Student: What is the target?

Tutor: The PadR N-terminal domain-containing transcription regulator from Caldisericum exile, possibly just one domain of it. The site is a largely helical, hydrophobic surface with charged edges.

Student: Here is the target sequence: MLENIFRKKGKNLFITSFFGSKEFLYFYILHLLNERDMYGEEISKAILIVSRGMWYPNPGFIYPVLKKLNSSGFIKGDWIIGETKHPRLVYKITEKGKAYYRNLRKDWKEGIKEFIEILKLIDEEDLL

And the starting design, a 93-residue minibinder: MKRLSKEAQRIAFFIVNFAPFVELFAEDVEDEEASEESQKALRELYRLLIRLLERLIENAEDDDDDDDELQRQLIRAARRVLRRLRRAEREAS

Computed backbone of the complex, before any changes:
């Protein structure tokens, strides 16, 4: 039953097909960068904390995702010299990335009702 | 203490990792001057998540088995998430 809940539905719905996928990483990275600009190390750390190493086998998986977001025009990297005096790559969300993120976030409201039903099932079936 | 099955661990990680996205829903509810229906859904979501995290922690709380690092990490995350959800629920009430 839960396996069907995790399956992709042919839309990029956040809740029902999203968890454990590259689309989840795209969404979460865009969410982080929509809040503030971040160095790659900060993004990697945030993803590792959220995943606890369970959903994404290693932090190195993140860099191909960042490259894809960059090549798609959703984010860009700027080299800056910070307090360390060594250039560091800071990632920023683009206007195209913000539009894509807003579309993904709109699907989120539709998914909340599905998520509540999933939580009720977990509770009723005593799956924990 | 009860050692969680692999399936229960996956379900628990699903709940724990999803909780931050509940905060995104809460922000949307606040920003759009949400309908009664949306506010009700948010309160129900908080109640369900809090209940499930409390049960998860209770089922694992008497654990003196230190060699299950994965379960320890899960329970620490669950406690952190639970505190955030309780605070957010109070502010939403």

How are substitutions judged?

Tutor: Structures and outcomes are all computed, not measured, with each effect inferred from how a structure predictor rates the interface. Each trial is compared with the best design so far.

Student: What does Q73R do?

Tutor: It is predicted to be harmless, without a gain, and is not kept. Neither side chain at this helix 3 position makes steady contact with the target.

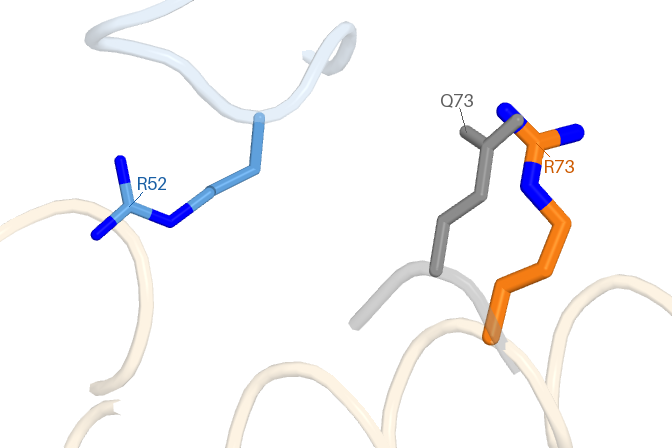
Q73R near target R52, with the old side chain gray, the new one orange and target residues blue. Throughout, dashed lines are the polar contacts of just the one model drawn; the text counts only contacts that most of the models share.

Student: And F18R, Q73R and R84E together?

Tutor: Predicted affinity increases, and all three carry forward. In helix 1, R18 loses the old ring's contact with target W108 but hydrogen-bonds to the backbone of target I15 and T16. In helix 3, R73 hydrogen-bonds to target Y56, and E84 forms a salt bridge with target R52, which R84 could not. Their separate contributions are unresolved.

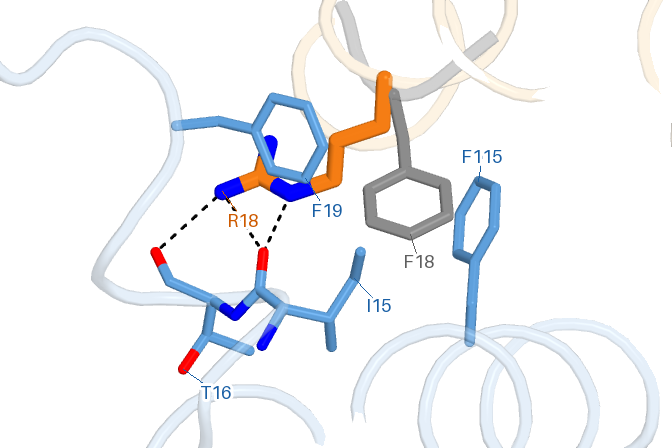
F18R with target I15, T16, F19 and F115, the old binder laid onto the new pose.

Student: What about R18K?

Tutor: It is predicted to be tolerated, but arginine stays. Lysine still touches target F19 and F115, and hydrogen-bonds to the backbone of F19 instead. Either long, positive side chain seems to serve.

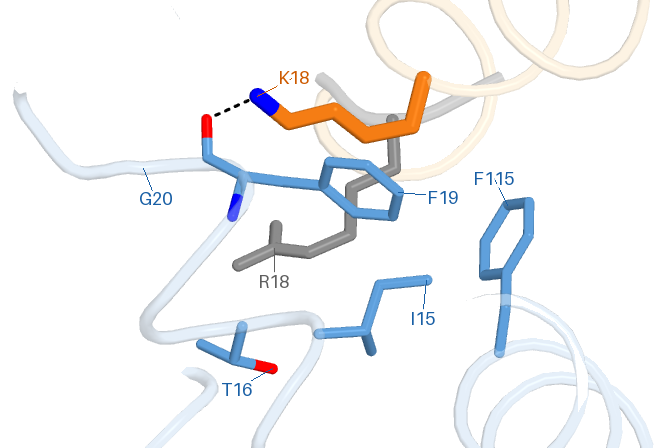
R18K with target I15, T16, F19 and F115.

Student: How does F21L fare?

Tutor: The modelled interaction gets stronger, so it is kept. In helix 1, leucine gives up target F19 and V50, retains F24 and W108, and gains F14, F27 and a backbone hydrogen bond to W108. A smaller, branched side chain may fit better among these aromatic rings.

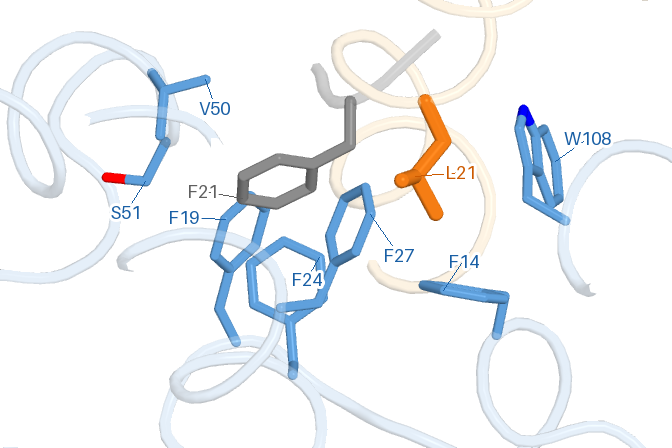
F21L with target F14, F19, F24, F27, V50 and W108.

Student: And L24M?

Tutor: Predicted affinity is essentially unchanged, so leucine stays. Methionine preserves this helix 1 position's contacts with target F27, H31 and R105, and also reaches Y28, without apparent benefit.

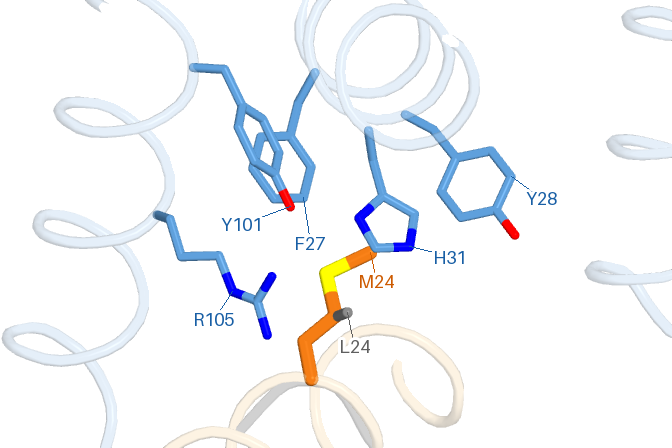
L24M with target F27, Y28, H31 and R105.

Student: What about E23K, E33A and L45A?

Tutor: The set is predicted to be harmful and is dropped. K23 in helix 1 loses the salt bridge to target R52. A45 in helix 2 keeps target I116 but no longer reaches I112 or F115. Either loss could matter, while loop position 33 has no steady contact before or after.

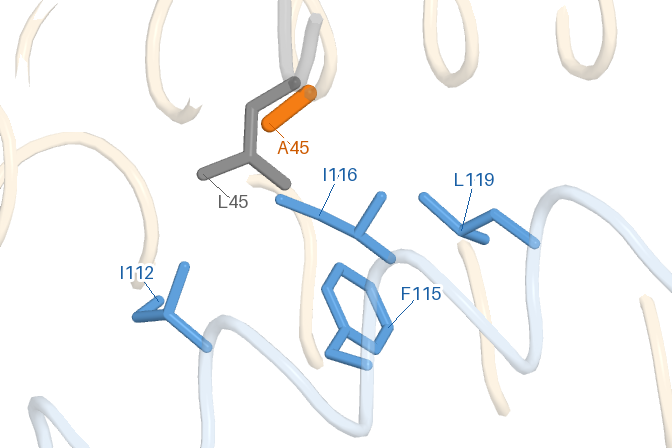
L45A with target I112, F115 and I116.

Student: And F14L, F25E and L49V?

Tutor: Predicted affinity decreases sharply, so none is kept. Binder L14, in helix 1, loses target I118. E25 only grazes target I112, where the ring used to rest, and V49 in helix 2 hardly reaches target L119. Thinner hydrophobic contact and a charge beside I112 are plausible causes.

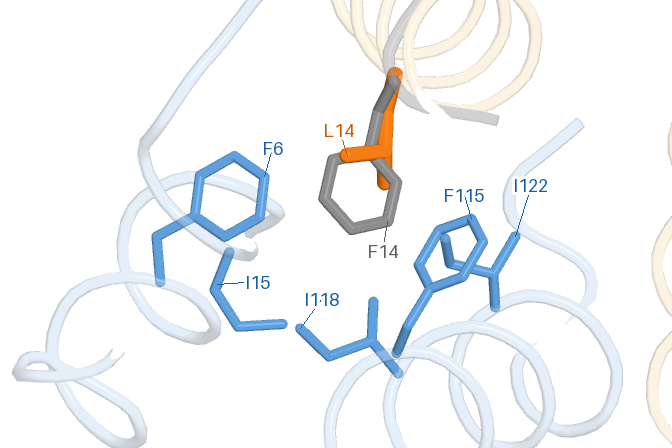
F14L with target F6, F115 and I118.

Student: What happens with F14L, L24M and A41D?

Tutor: This combination is predicted to be advantageous and becomes the best design so far. Binder L14 moves from target F6, F115 and I118 to F18 and F19. M24 adds target Y28 and W108. In helix 2, where alanine made only faint contact, D41 meets target I112 and forms a salt bridge with K113. No substitution can take sole credit, but F14L evidently isn't always damaging.

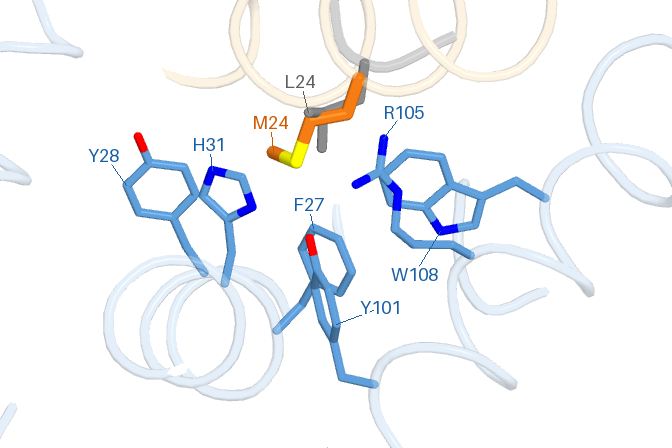
L24M with target F27, Y28, H31, R105 and W108.

Student: And E7K, N17Y and E23D?

Tutor: The modelled interaction gets weaker, and these helix 1 substitutions are discarded. K7 settles against target L127, Y17 adds target F19 and M54 to S51, and D23 brushes target R52. However, binder R18 loses target S21 and F24, so the new contacts may come at a neighbor's expense.

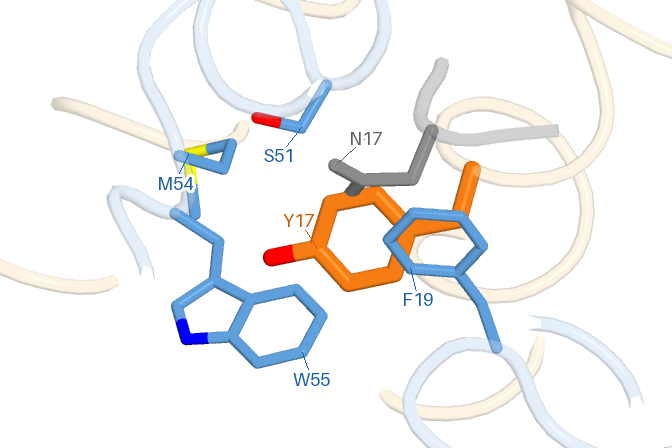
N17Y with target F19, S51 and M54.

Student: What does R18G do?

Tutor: It is predicted to be damaging, so arginine remains. R18 hydrogen-bonds to target S21 and the backbone of S17 and F18, and lies against F18 and F24. Glycine retains only a faint touch on target F18, and may also destabilize the helix.

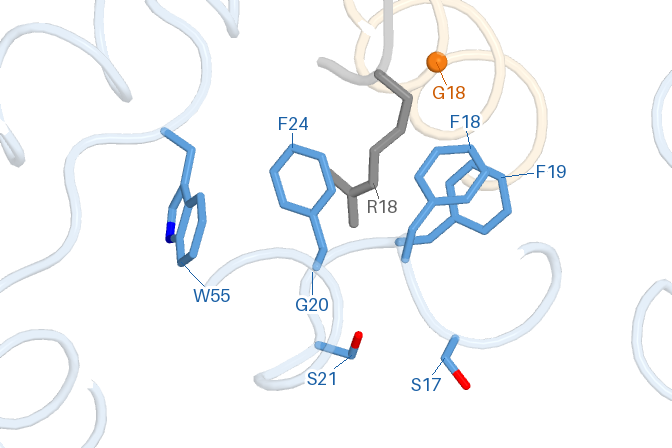
R18G with target S17, F18, S21 and F24.

Student: And R10E?

Tutor: Predicted affinity decreases, and it is not adopted. Reversing this helix 1 charge removes a salt bridge to target E3, leaving only slight contact with target L2 and I15. That acidic edge probably prefers a positive partner.

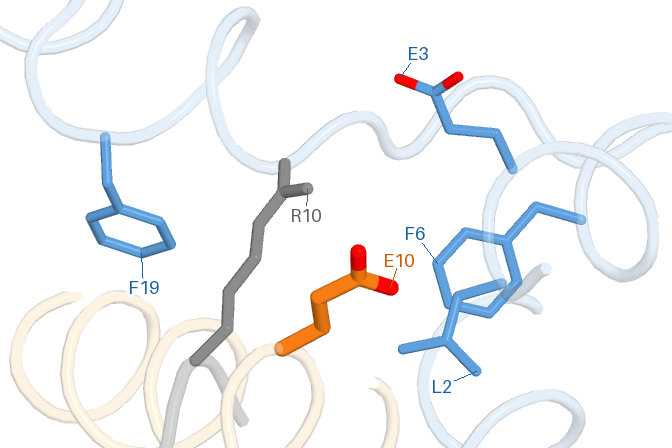
R10E with target L2, E3 and F6.

Student: What about A8Q?

Tutor: It is predicted to be harmful, so alanine stays. Both residues touch target L128 from helix 1, so local contacts don't explain the result. Farther along, binder V16 and N17 lose target R52 and S51, though that happens in several trials.

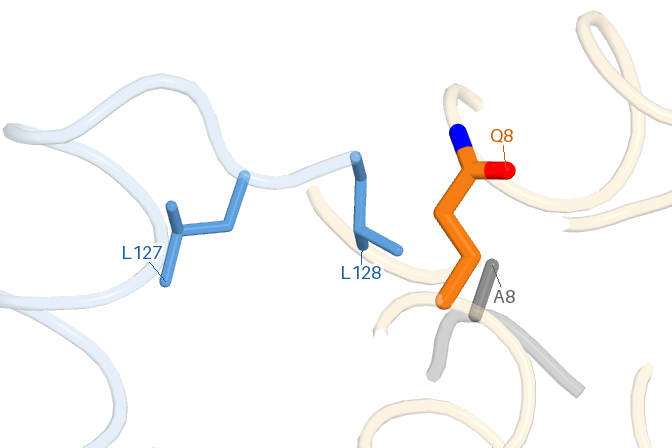
A8Q with target L127 and L128.

Student: And R18F, P20V and R73M?

Tutor: Together they weaken the modelled interaction and are dropped. Binder F18 touches target F18 and F115 but cannot make arginine's side-chain hydrogen bonds. V20 meets target Y28 and V50, as proline does. M73 trades a hydrogen bond to the backbone of target G53 for contact with M54. The lost polar bonds may be responsible.

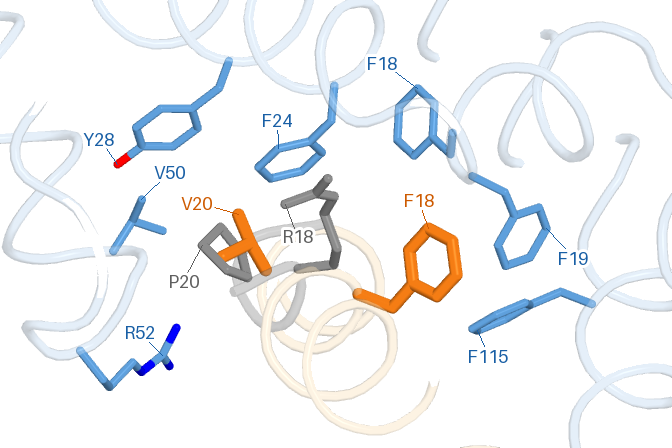
R18F and P20V with target F18, Y28, V50 and F115.

Student: How does D28N fare?

Tutor: Predicted affinity decreases, so aspartate is retained. At this helix 1 position, asparagine replaces the salt bridge to target R105 with hydrogen bonds to R105 and Y101, and the binder's pose shifts. The shapes are similar, which suggests the charge matters.

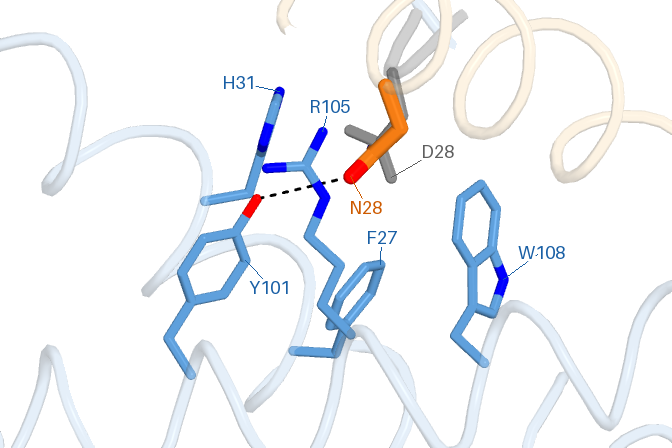
D28N with target Y101 and R105, the old binder laid onto the new pose.

Student: And E84G?

Tutor: It is predicted to be damaging and is set aside. The salt bridge from helix 3 to target R52 disappears, and glycine makes no steady contact. This supports an acid here, although glycine could also loosen the helix.

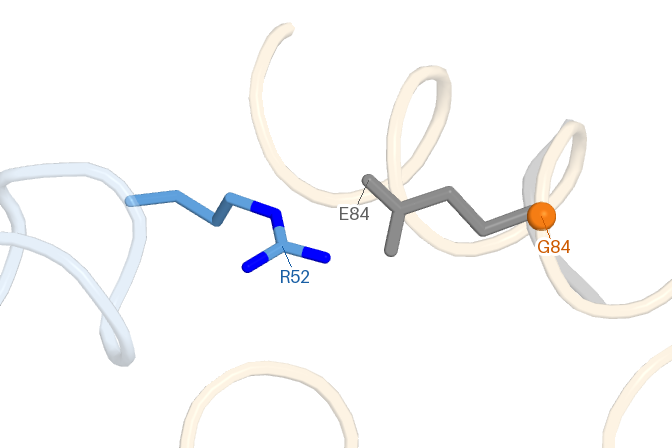
E84G with target R52.

Student: What about R55V?

Tutor: The modelled interaction gets weaker, so R55 stays. From helix 2, arginine forms salt bridges with target D123 and D126 and hydrogen-bonds to the backbone of D123. Valine preserves only the contact with target L128, which apparently isn't enough.

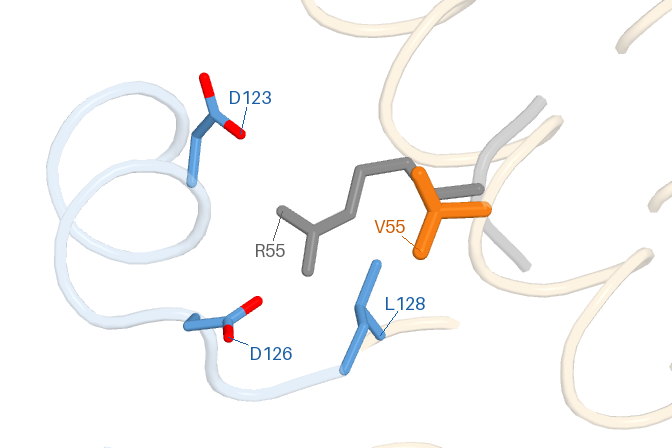
R55V with target D123, D126 and L128.

Student: And L48I, R55Y and L74I?

Tutor: They are predicted to be severely harmful and are not kept. Y55, like valine, touches target L128 without the salt bridges. I48 in helix 2 loses target I116, and I74 in helix 3 scarcely reaches target M54. Isoleucine branches closer to the backbone than leucine, so poorer fit may compound the lost charge.

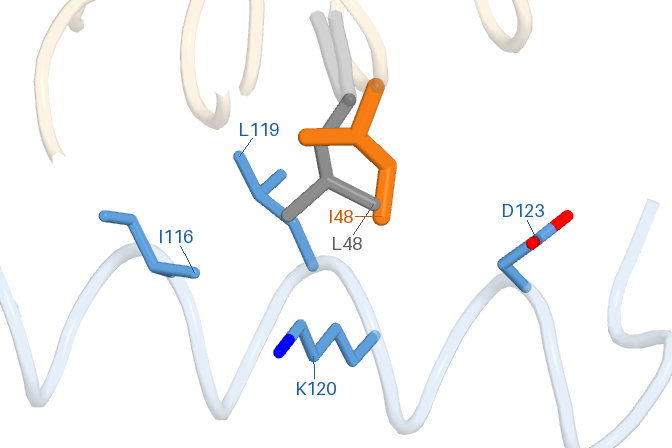
L48I with target I116, L119, K120 and D123.

Student: Which design is best overall?

Tutor: The one carrying F14L, F18R, F21L, L24M, A41D, Q73R and R84E. Its predicted affinity is far higher than the starting design's, and its interface is confidently modelled.

Its sequence is: MKRLSKEAQRIAFLIVNRAPLVEMFAEDVEDEEASEESQKDLRELYRLLIRLLERLIENAEDDDDDDDELQRRLIRAARRVLRELRRAEREAS

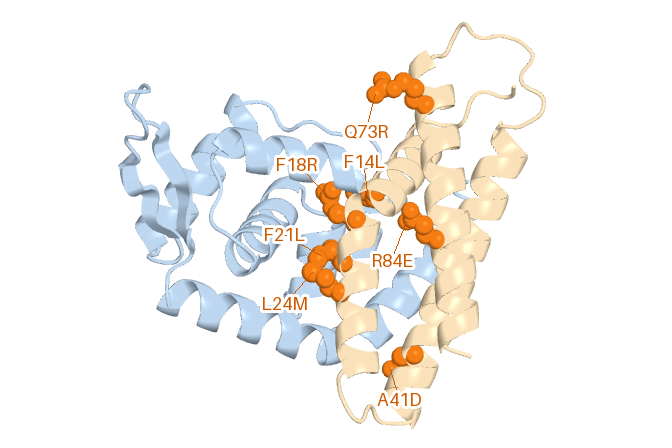
The final complex, with the target pale blue, the binder pale orange and side chains that differ from the start as orange spheres.

Student: So what does this target want from a binder?

Tutor: The predictions favor a hydrophobic center. In helix 1, L21 and methionine or leucine at 24 suit the target's aromatic patch around F27 and W108, with F25 against I112. Leucines 45, 48, 49 and 52 in helix 2 cover the target surface around F115, I116 and L119, though evidence for these and F25 comes only from contacts or combined substitutions. Position 18 favors a long hydrogen-bond donor, arginine or lysine.

Around that center, they favor complementary charges: binder R10 for target E3, D28 for R105, R55 for D123 and D126, E84 for R52 and, less certainly, D41 for K113. They disfavor neutralizing or reversing these charges, glycine at 18, glutamine at 8, and combinations that strip hydrophobic contact from the center.